Variants of an antibody Fv against a Ligilactobacillus DUF3168 protein

The starting design was an antibody Fv, with heavy (HC) and light (LC) variable domains, set against helices and neighboring loops of a DUF3168 domain-containing protein from Ligilactobacillus.

Starting design: VH: QVQLQESGPGLVKPSETLSLTCTVSGFGGSFYSYHWVRQAPGKGLEWLGVIDLTETTDYNTPFTSRLTISVDTSKNQFSLKLSSVTAADTAVYYCARQNLTYLAHWGQGTLVTVSS VL: EIVLTQSPDFQSVTPKEKVTITCRASQSIVYNLHWYQQKPDQSPKLLIKHATTLVSGIPSRFSGSGSGTDFTLTINSLEAEDAATYYCQQYYDQPVTFGQGTKLEIK

Target: MTPDQLIYDYLFELSLDAGYTTYDHLPLESENAPYPFVVIGAVQTIPTTTKNAVYGQITVNIDVWGNAESRFEVSKIMNDIFVQAMQPVRIQGYSIRLRIDRSDNQIIQDMSVPNTILNHGMLTLIFNIN

The predicted pose of the binder on its target:
Amino acid sequence: MTPDQLIYDYLFELSLDAGYTTYDHLPLESENAPYPFVVIGAVQTIPTTTKNAVYGQITVNIDVWGNAESRFEVSKIMNDIFVQAMQPVRIQGYSIRLRIDRSDNQIIQDMSVPNTILNHGMLTLIFNIN
Amino acid sequence: QVQLQESGPGLVKPSETLSLTCTVSGFGGSFYSYHWVRQAPGKGLEWLGVIDLTETTDYNTPFTSRLTISVDTSKNQFSLKLSSVTAADTAVYYCARQNLTYLAHWGQGTLVTVSS
Amino acid sequence: EIVLTQSPDFQSVTPKEKVTITCRASQSIVYNLHWYQQKPDQSPKLLIKHATTLVSGIPSRFSGSGSGTDFTLTINSLEAEDAATYYCQQYYDQPVTFGQGTKLEIK
């Protein structure tokens, strides 16, 4: 299994373990996703310069969606995921550690749905892999 | 919920090999890891080692020369072999599954006595 | 290796009292500290994960606090069934280590 897939699966399990509704895609309106929910987004690998590297950086974007009344819940979900992601982990021979100094978060209001204000938490997690 | 159950002989002679098997109800995701932990009578918990489904192992330093952990995914089992046992190896042996960084699911434990 | 030192080793307590057990790590483990309860002749049972998070199904009288090197398990209003040995555990780095244990008895 590739490191990208391992980190993706790890973060998905981390969100589920915290008790959150979690998707691998932004759910369609027809899926009737309950707010709040978490989306584990695209994984991006930043190339290393070493010839025999078993390490690199992997960026994962996580989106937390809540309705107009749930800004506090969105913030809490983001913090819970971040705190748990700070736990170093060893999976399938890889040592995976969060770059706290390179990780980022923000919450904005989203009005893309007519007559609805949503809270959108955006969390960028960057991991070192050895 | 995952279930774990230790099995093996309860009595082993000194200098022989202690051999235990943990039967798991299902291994689940590929990122879970499976541990052996022991507890001598009246003593604390002592970590022995871990294995994942890629057969990658890590052993606690005092046991690196005597301990082998293996996995058989077709039987939903992982196993422990501890060679050259002495009375100091008398303990209750637990198997456990790691979730994230904690051991959420434990077997009931099996007592192994090393006696001449 | 990361050494976890618990205090006290043993405590005799009266029901309904508040009990505090500490675990000190030999280096910072951030939040990688988990608490277990072990009753006689039973396997350990996870109580608190990630230093502060109460596991589903564990009574709310249990709580955890701390980060870095100093961690505390609190039992608010002890019940007779809480007589057990309590262990802290880390996997911030290999090897996995446990504290030496804290045994609570009811007076």

All structures and outcomes here were computed from predicted interfaces, not measured. Residues are numbered sequentially along each chain, not by an antibody scheme, and those without an HC or LC label belong to the target.

The heavy chain covered one target helix. HC Phe31 lay against Asp9 and Glu13, and HC Leu100 against Tyr10, Leu14 and Asp17. Asp17 also took a hydrogen bond from HC Tyr102 and a salt bridge from LC Lys49. HC Ser30, HC Asp52 and HC Thr54 gathered around Gln92, while HC Asp58 paired with Arg90. On the light chain side, LC Tyr31 met Val83, LC His50 met Gln84, LC Asn32 hydrogen-bonded to Gln87, and LC Tyr92 rested on Pro88. Each trial altered the best design so far, called the parent sequence, and was compared with it.

Trial 1. Changing HC Thr54 to Trp, in CDR-H2, was predicted to be very harmful. The threonine had fitted against Gln92 in a target loop, but with tryptophan the complex could not be placed reliably. The large indole ring may have had no room so close to the loop. The parent sequence stayed as it was.

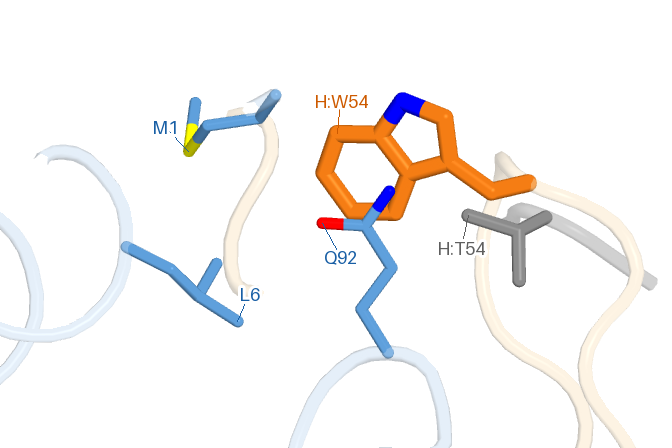
HC Thr54 to Trp is shown with the old side chain in gray, the new one in orange, and target Met1, Leu6 and Gln92 in blue. Only one of the repeated predictions is pictured each time, with dashes for its possible hydrogen bonds; a bond that most other predictions lack is treated as absent in the text.

Trial 2. LC Tyr31 to Ile, in CDR-L1, scored above the parent sequence. Both side chains leaned on Val83 in a target helix, so the gain involved no new partner. A compact aliphatic group may simply fit against valine more neatly than a long aromatic one with a polar tip. The isoleucine was carried forward.

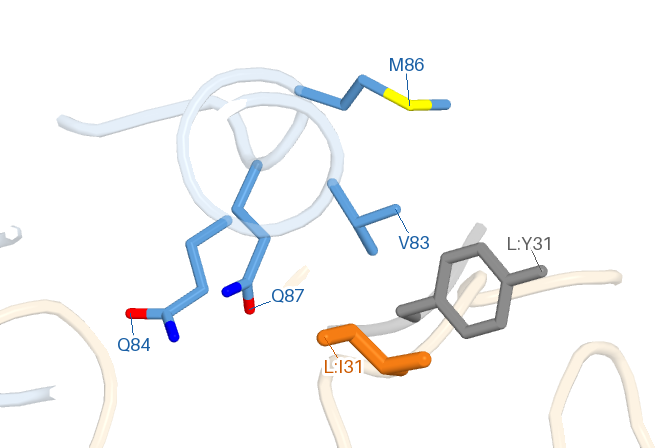
LC Tyr31 to Ile is shown beside target Val83, Gln84, Met86 and Gln87.

Trial 3. With the adjacent change of LC Val30 to Ile, the modelled interface improved. The valine had been in contact with Met86, and so was the isoleucine. Isoleucine keeps valine's branched shape and adds a carbon, which plausibly covered more of the nonpolar methionine side chain. This change joined the parent sequence.

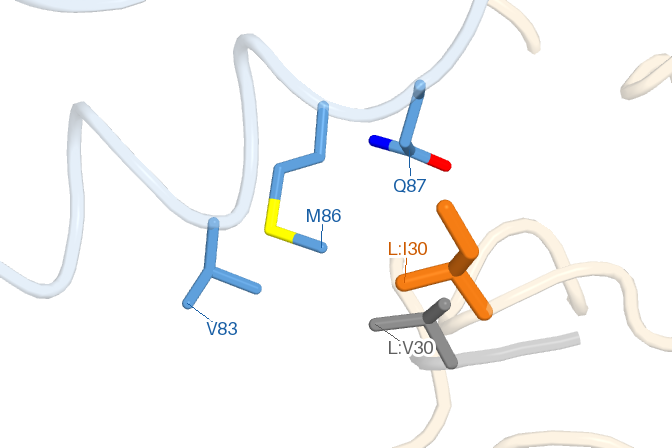
LC Val30 to Ile appears with target Val83, Met86 and Gln87.

Trial 4. LC Tyr92 to Phe, in CDR-L3, was predicted to be harmless but no help. The change removed only the hydroxyl, and the ring still lay on Pro88. Aromatic faces commonly pair well with proline, and the hydroxyl seemed to add little. Tyrosine was retained.

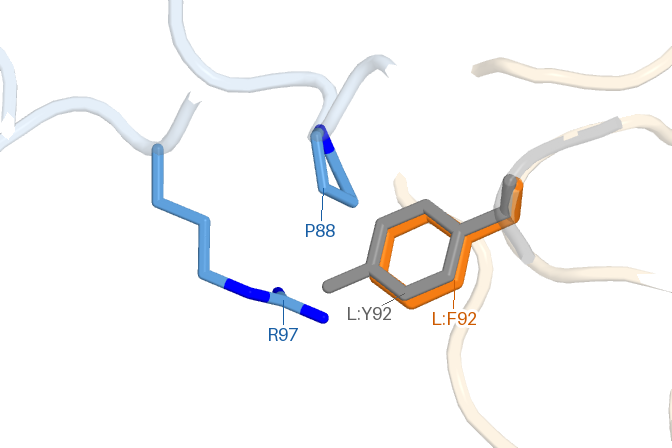
LC Tyr92 to Phe is drawn with target Pro88 and Arg97.

Trial 5. LC Ile30 to Lys scored far below the parent sequence. Isoleucine had nestled against Met86, whereas the lysine variant gave no trustworthy arrangement of the complex. A likely reason is that a charged, flexible side chain was a poor partner for a methionine that had accepted both valine and isoleucine. The change was dropped.

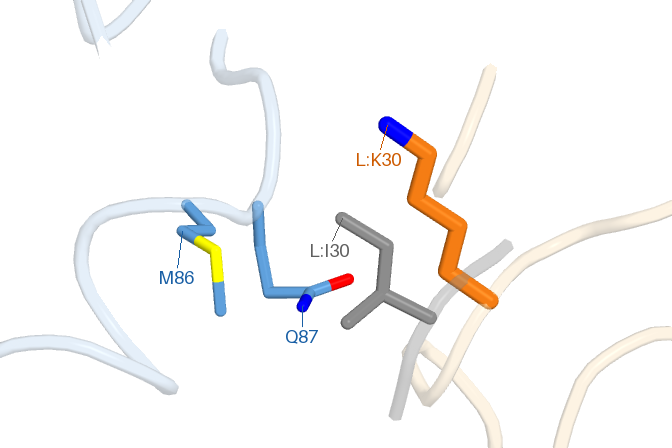
LC Ile30 to Lys is shown near target Met86 and Gln87.

Trial 6. On changing HC Leu100 to Val, in CDR-H3, the modelled interface deteriorated sharply. Leucine had spanned Tyr10, Leu14 and Asp17 on successive helical turns, while valine met Gln87 instead. Elsewhere, HC Asp58 lost its salt bridge to Arg90, and HC Tyr102 no longer pressed against Asp17. New contacts did not compensate: HC Phe31 reached Ile91, HC Tyr32 hydrogen-bonded to Glu13, and HC Asn99 to Asp17. Such widespread shifts suggest that leucine's reach helped seat the whole heavy chain. Leucine stayed.

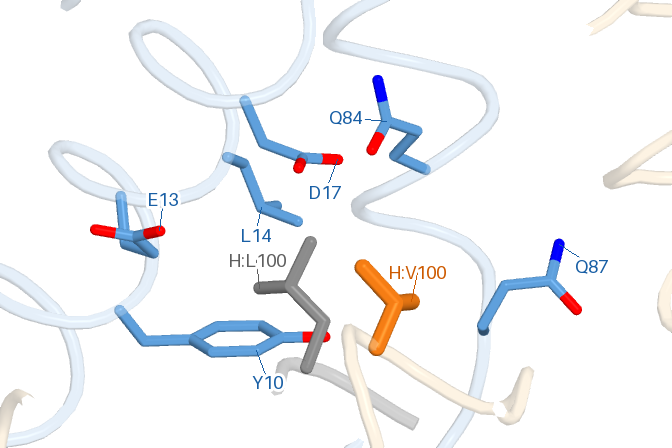
HC Leu100 to Val is shown among target residues including Tyr10, Leu14, Asp17 and Gln87.

Trial 7. HC Phe31 to Ile, in CDR-H1, was computed to be favorable. Isoleucine preserved the contacts with Asp9 and Glu13 and added Tyr10 and Ile91, linking the helix to a target strand. Although smaller, the branched side chain apparently reached nonpolar surface that the flat ring had missed. It was adopted.

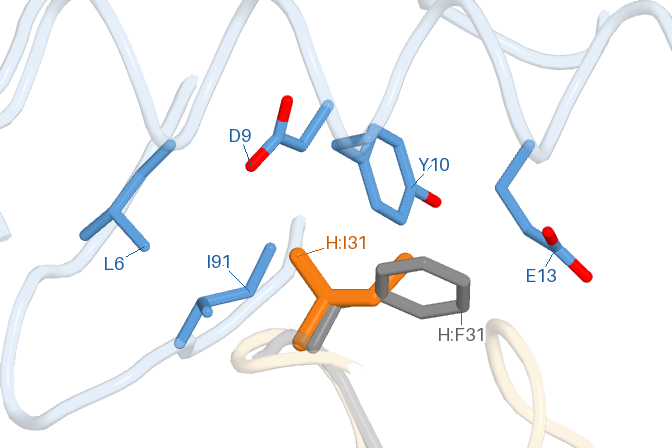
HC Phe31 to Ile appears with target Leu6, Asp9, Tyr10, Glu13 and Ile91.

Trial 8. LC Tyr91 to Asn, in CDR-L3, was superior by the score. The tyrosine had only grazed Pro88, and the asparagine made no consistent contact with the target, so the contacts do not explain the gain. An indirect effect on the shape of the loop is possible. Asparagine entered the parent sequence.

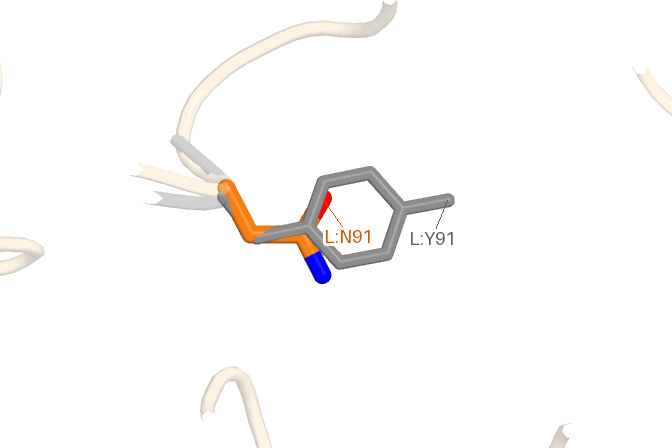
LC Tyr91 to Asn is shown alone, with no target residue near enough to draw.

Trial 9. LC Tyr92 to Ala was computed to be unfavorable. Where the ring had covered Pro88, the remaining methyl group hardly reached it. Taken with the tolerated phenylalanine in trial 4, this pointed to the ring as the useful part of the side chain. The parent sequence kept its tyrosine.

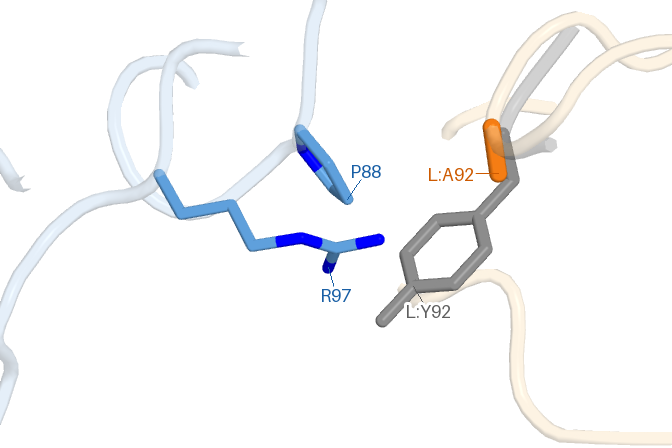
LC Tyr92 to Ala is drawn beside target Pro88 and Arg97.

Trial 10. HC Thr101 to Ala, in CDR-H3, scored about level with the parent sequence. Threonine had brushed Tyr10 and Gln87, and alanine had no lasting contact with the target. Those glancing touches apparently mattered little, in contrast to the contacts of HC Leu100 next door. The change was not kept.

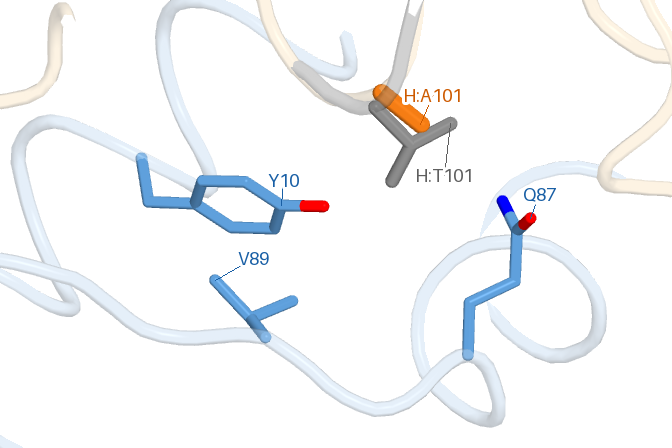
HC Thr101 to Ala is shown with target Tyr10, Gln87 and Val89.

Trial 11. LC Asn32 to Asp, in CDR-L1, was computed to be neutral. Asparagine had lain against Gln87 and hydrogen-bonded to it; aspartate stayed against it and bonded through its own backbone. The two residues are nearly the same shape, which may be why the added charge was tolerated. Asparagine remained.

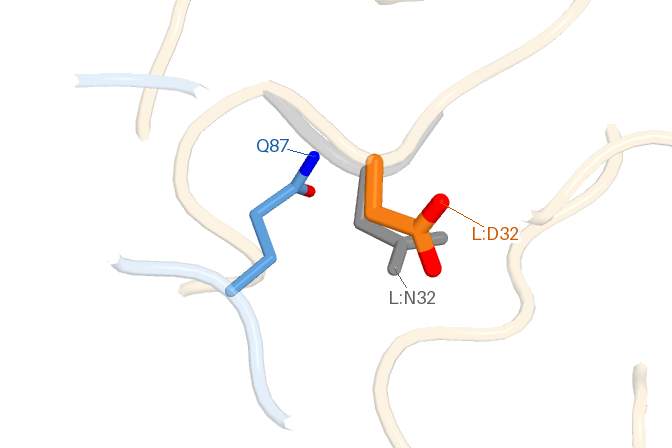
LC Asn32 to Asp appears next to target Gln87.

Trial 12. HC Thr101 to Ser was neither superior nor inferior by the score. Serine kept a faint contact with Gln87 and gave up the one with Tyr10. Elsewhere, Arg90 gained hydrogen bonds from the side chain and backbone of LC Asn91 and the backbone of LC Tyr92. These brought no net benefit, perhaps because they replaced similar bonds to water. Threonine was left in place.

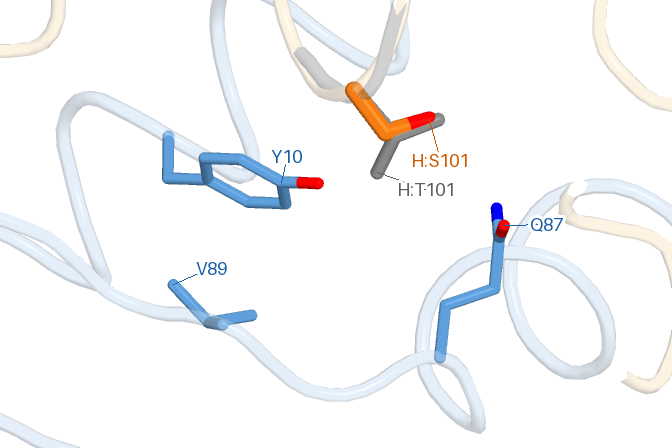
HC Thr101 to Ser is drawn with target Tyr10, Gln87 and Val89.

Trial 13. LC His50 to Gln, in CDR-L2, was predicted to be harmless, with no real gain. Glutamine maintained the contact with Gln84 and added a hydrogen bond to Gln87. The cost of ordering a more flexible side chain may have offset that bond. The parent sequence was unchanged.

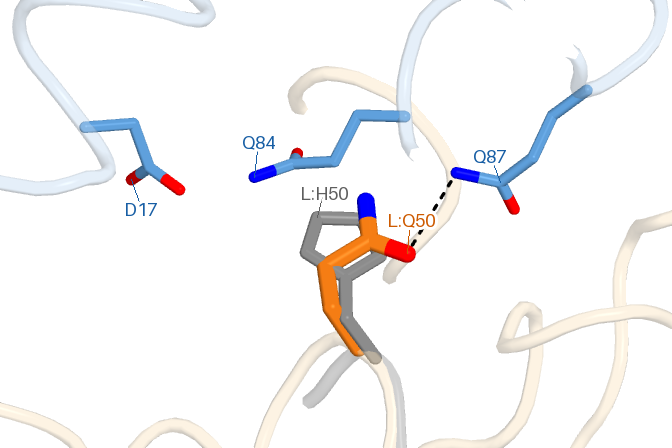
LC His50 to Gln is shown near target Asp17, Gln84 and Gln87.

Trial 14. LC Tyr92 to Phe, now in a parent sequence carrying HC Ile31 and LC Asn91, again scored about the same. Either ring sat on Pro88, so the hydroxyl appeared dispensable even with a different neighbor in the loop. Tyrosine was kept.

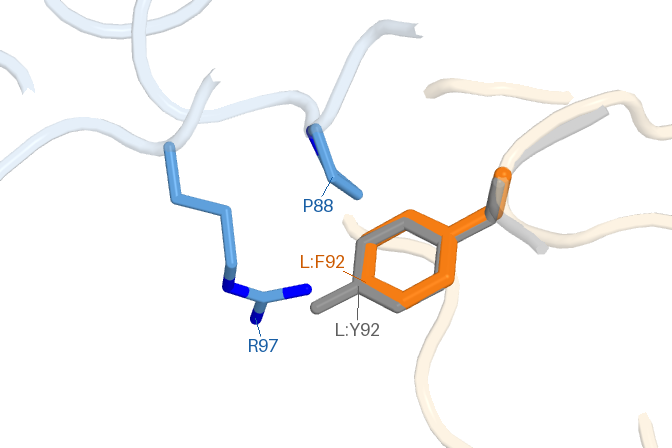
LC Tyr92 to Phe appears alongside target Pro88 and Arg97.

The best design of the series was the one from trial 8, combining LC Tyr31 to Ile, LC Val30 to Ile, HC Phe31 to Ile and LC Tyr91 to Asn. It scored far above the starting design, and its interface was predicted with confidence.

Final design: VH: QVQLQESGPGLVKPSETLSLTCTVSGFGGSIYSYHWVRQAPGKGLEWLGVIDLTETTDYNTPFTSRLTISVDTSKNQFSLKLSSVTAADTAVYYCARQNLTYLAHWGQGTLVTVSS VL: EIVLTQSPDFQSVTPKEKVTITCRASQSIIINLHWYQQKPDQSPKLLIKHATTLVSGIPSRFSGSGSGTDFTLTINSLEAEDAATYYCQQNYDQPVTFGQGTKLEIK

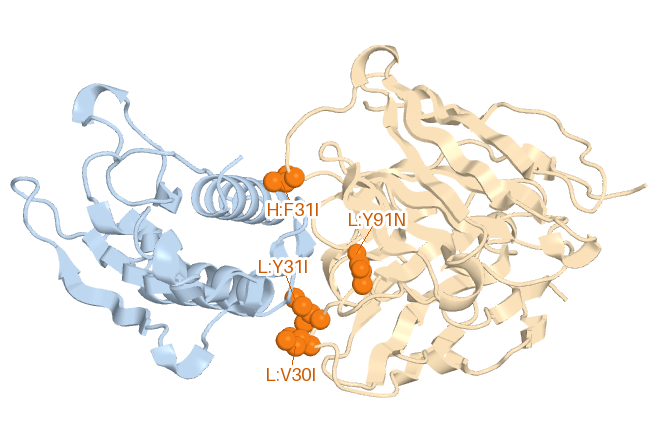
The whole final complex is shown with the target in pale blue, the binder in pale orange, and side chains that differ from the start as orange spheres.

Against this target, the predictions favor branched aliphatic side chains on the helices: leucine at HC 100 across Tyr10, Glu13, Leu14 and Asp17, isoleucine at HC 31 between that helix and Ile91, and isoleucines at LC 30 and LC 31 against Met86 and Val83. They also favor an aromatic ring, tyrosine or phenylalanine, at LC 92 over Pro88, and asparagine over tyrosine at LC 91, for reasons that remain unclear.

Polar contacts completed the best modelled interface. HC Tyr102 and LC Lys49 held Asp17, and HC Ser30 and HC Asp52 held Gln92, although none of these was varied. The changes tried at LC 32, LC 50 and HC 101 made little difference, even when they added hydrogen bonds. The predictions argue against bulky tryptophan at HC 54 beside Gln92, lysine at LC 30 beside Met86, shortening HC Leu100 to valine, and removing the ring at LC 92.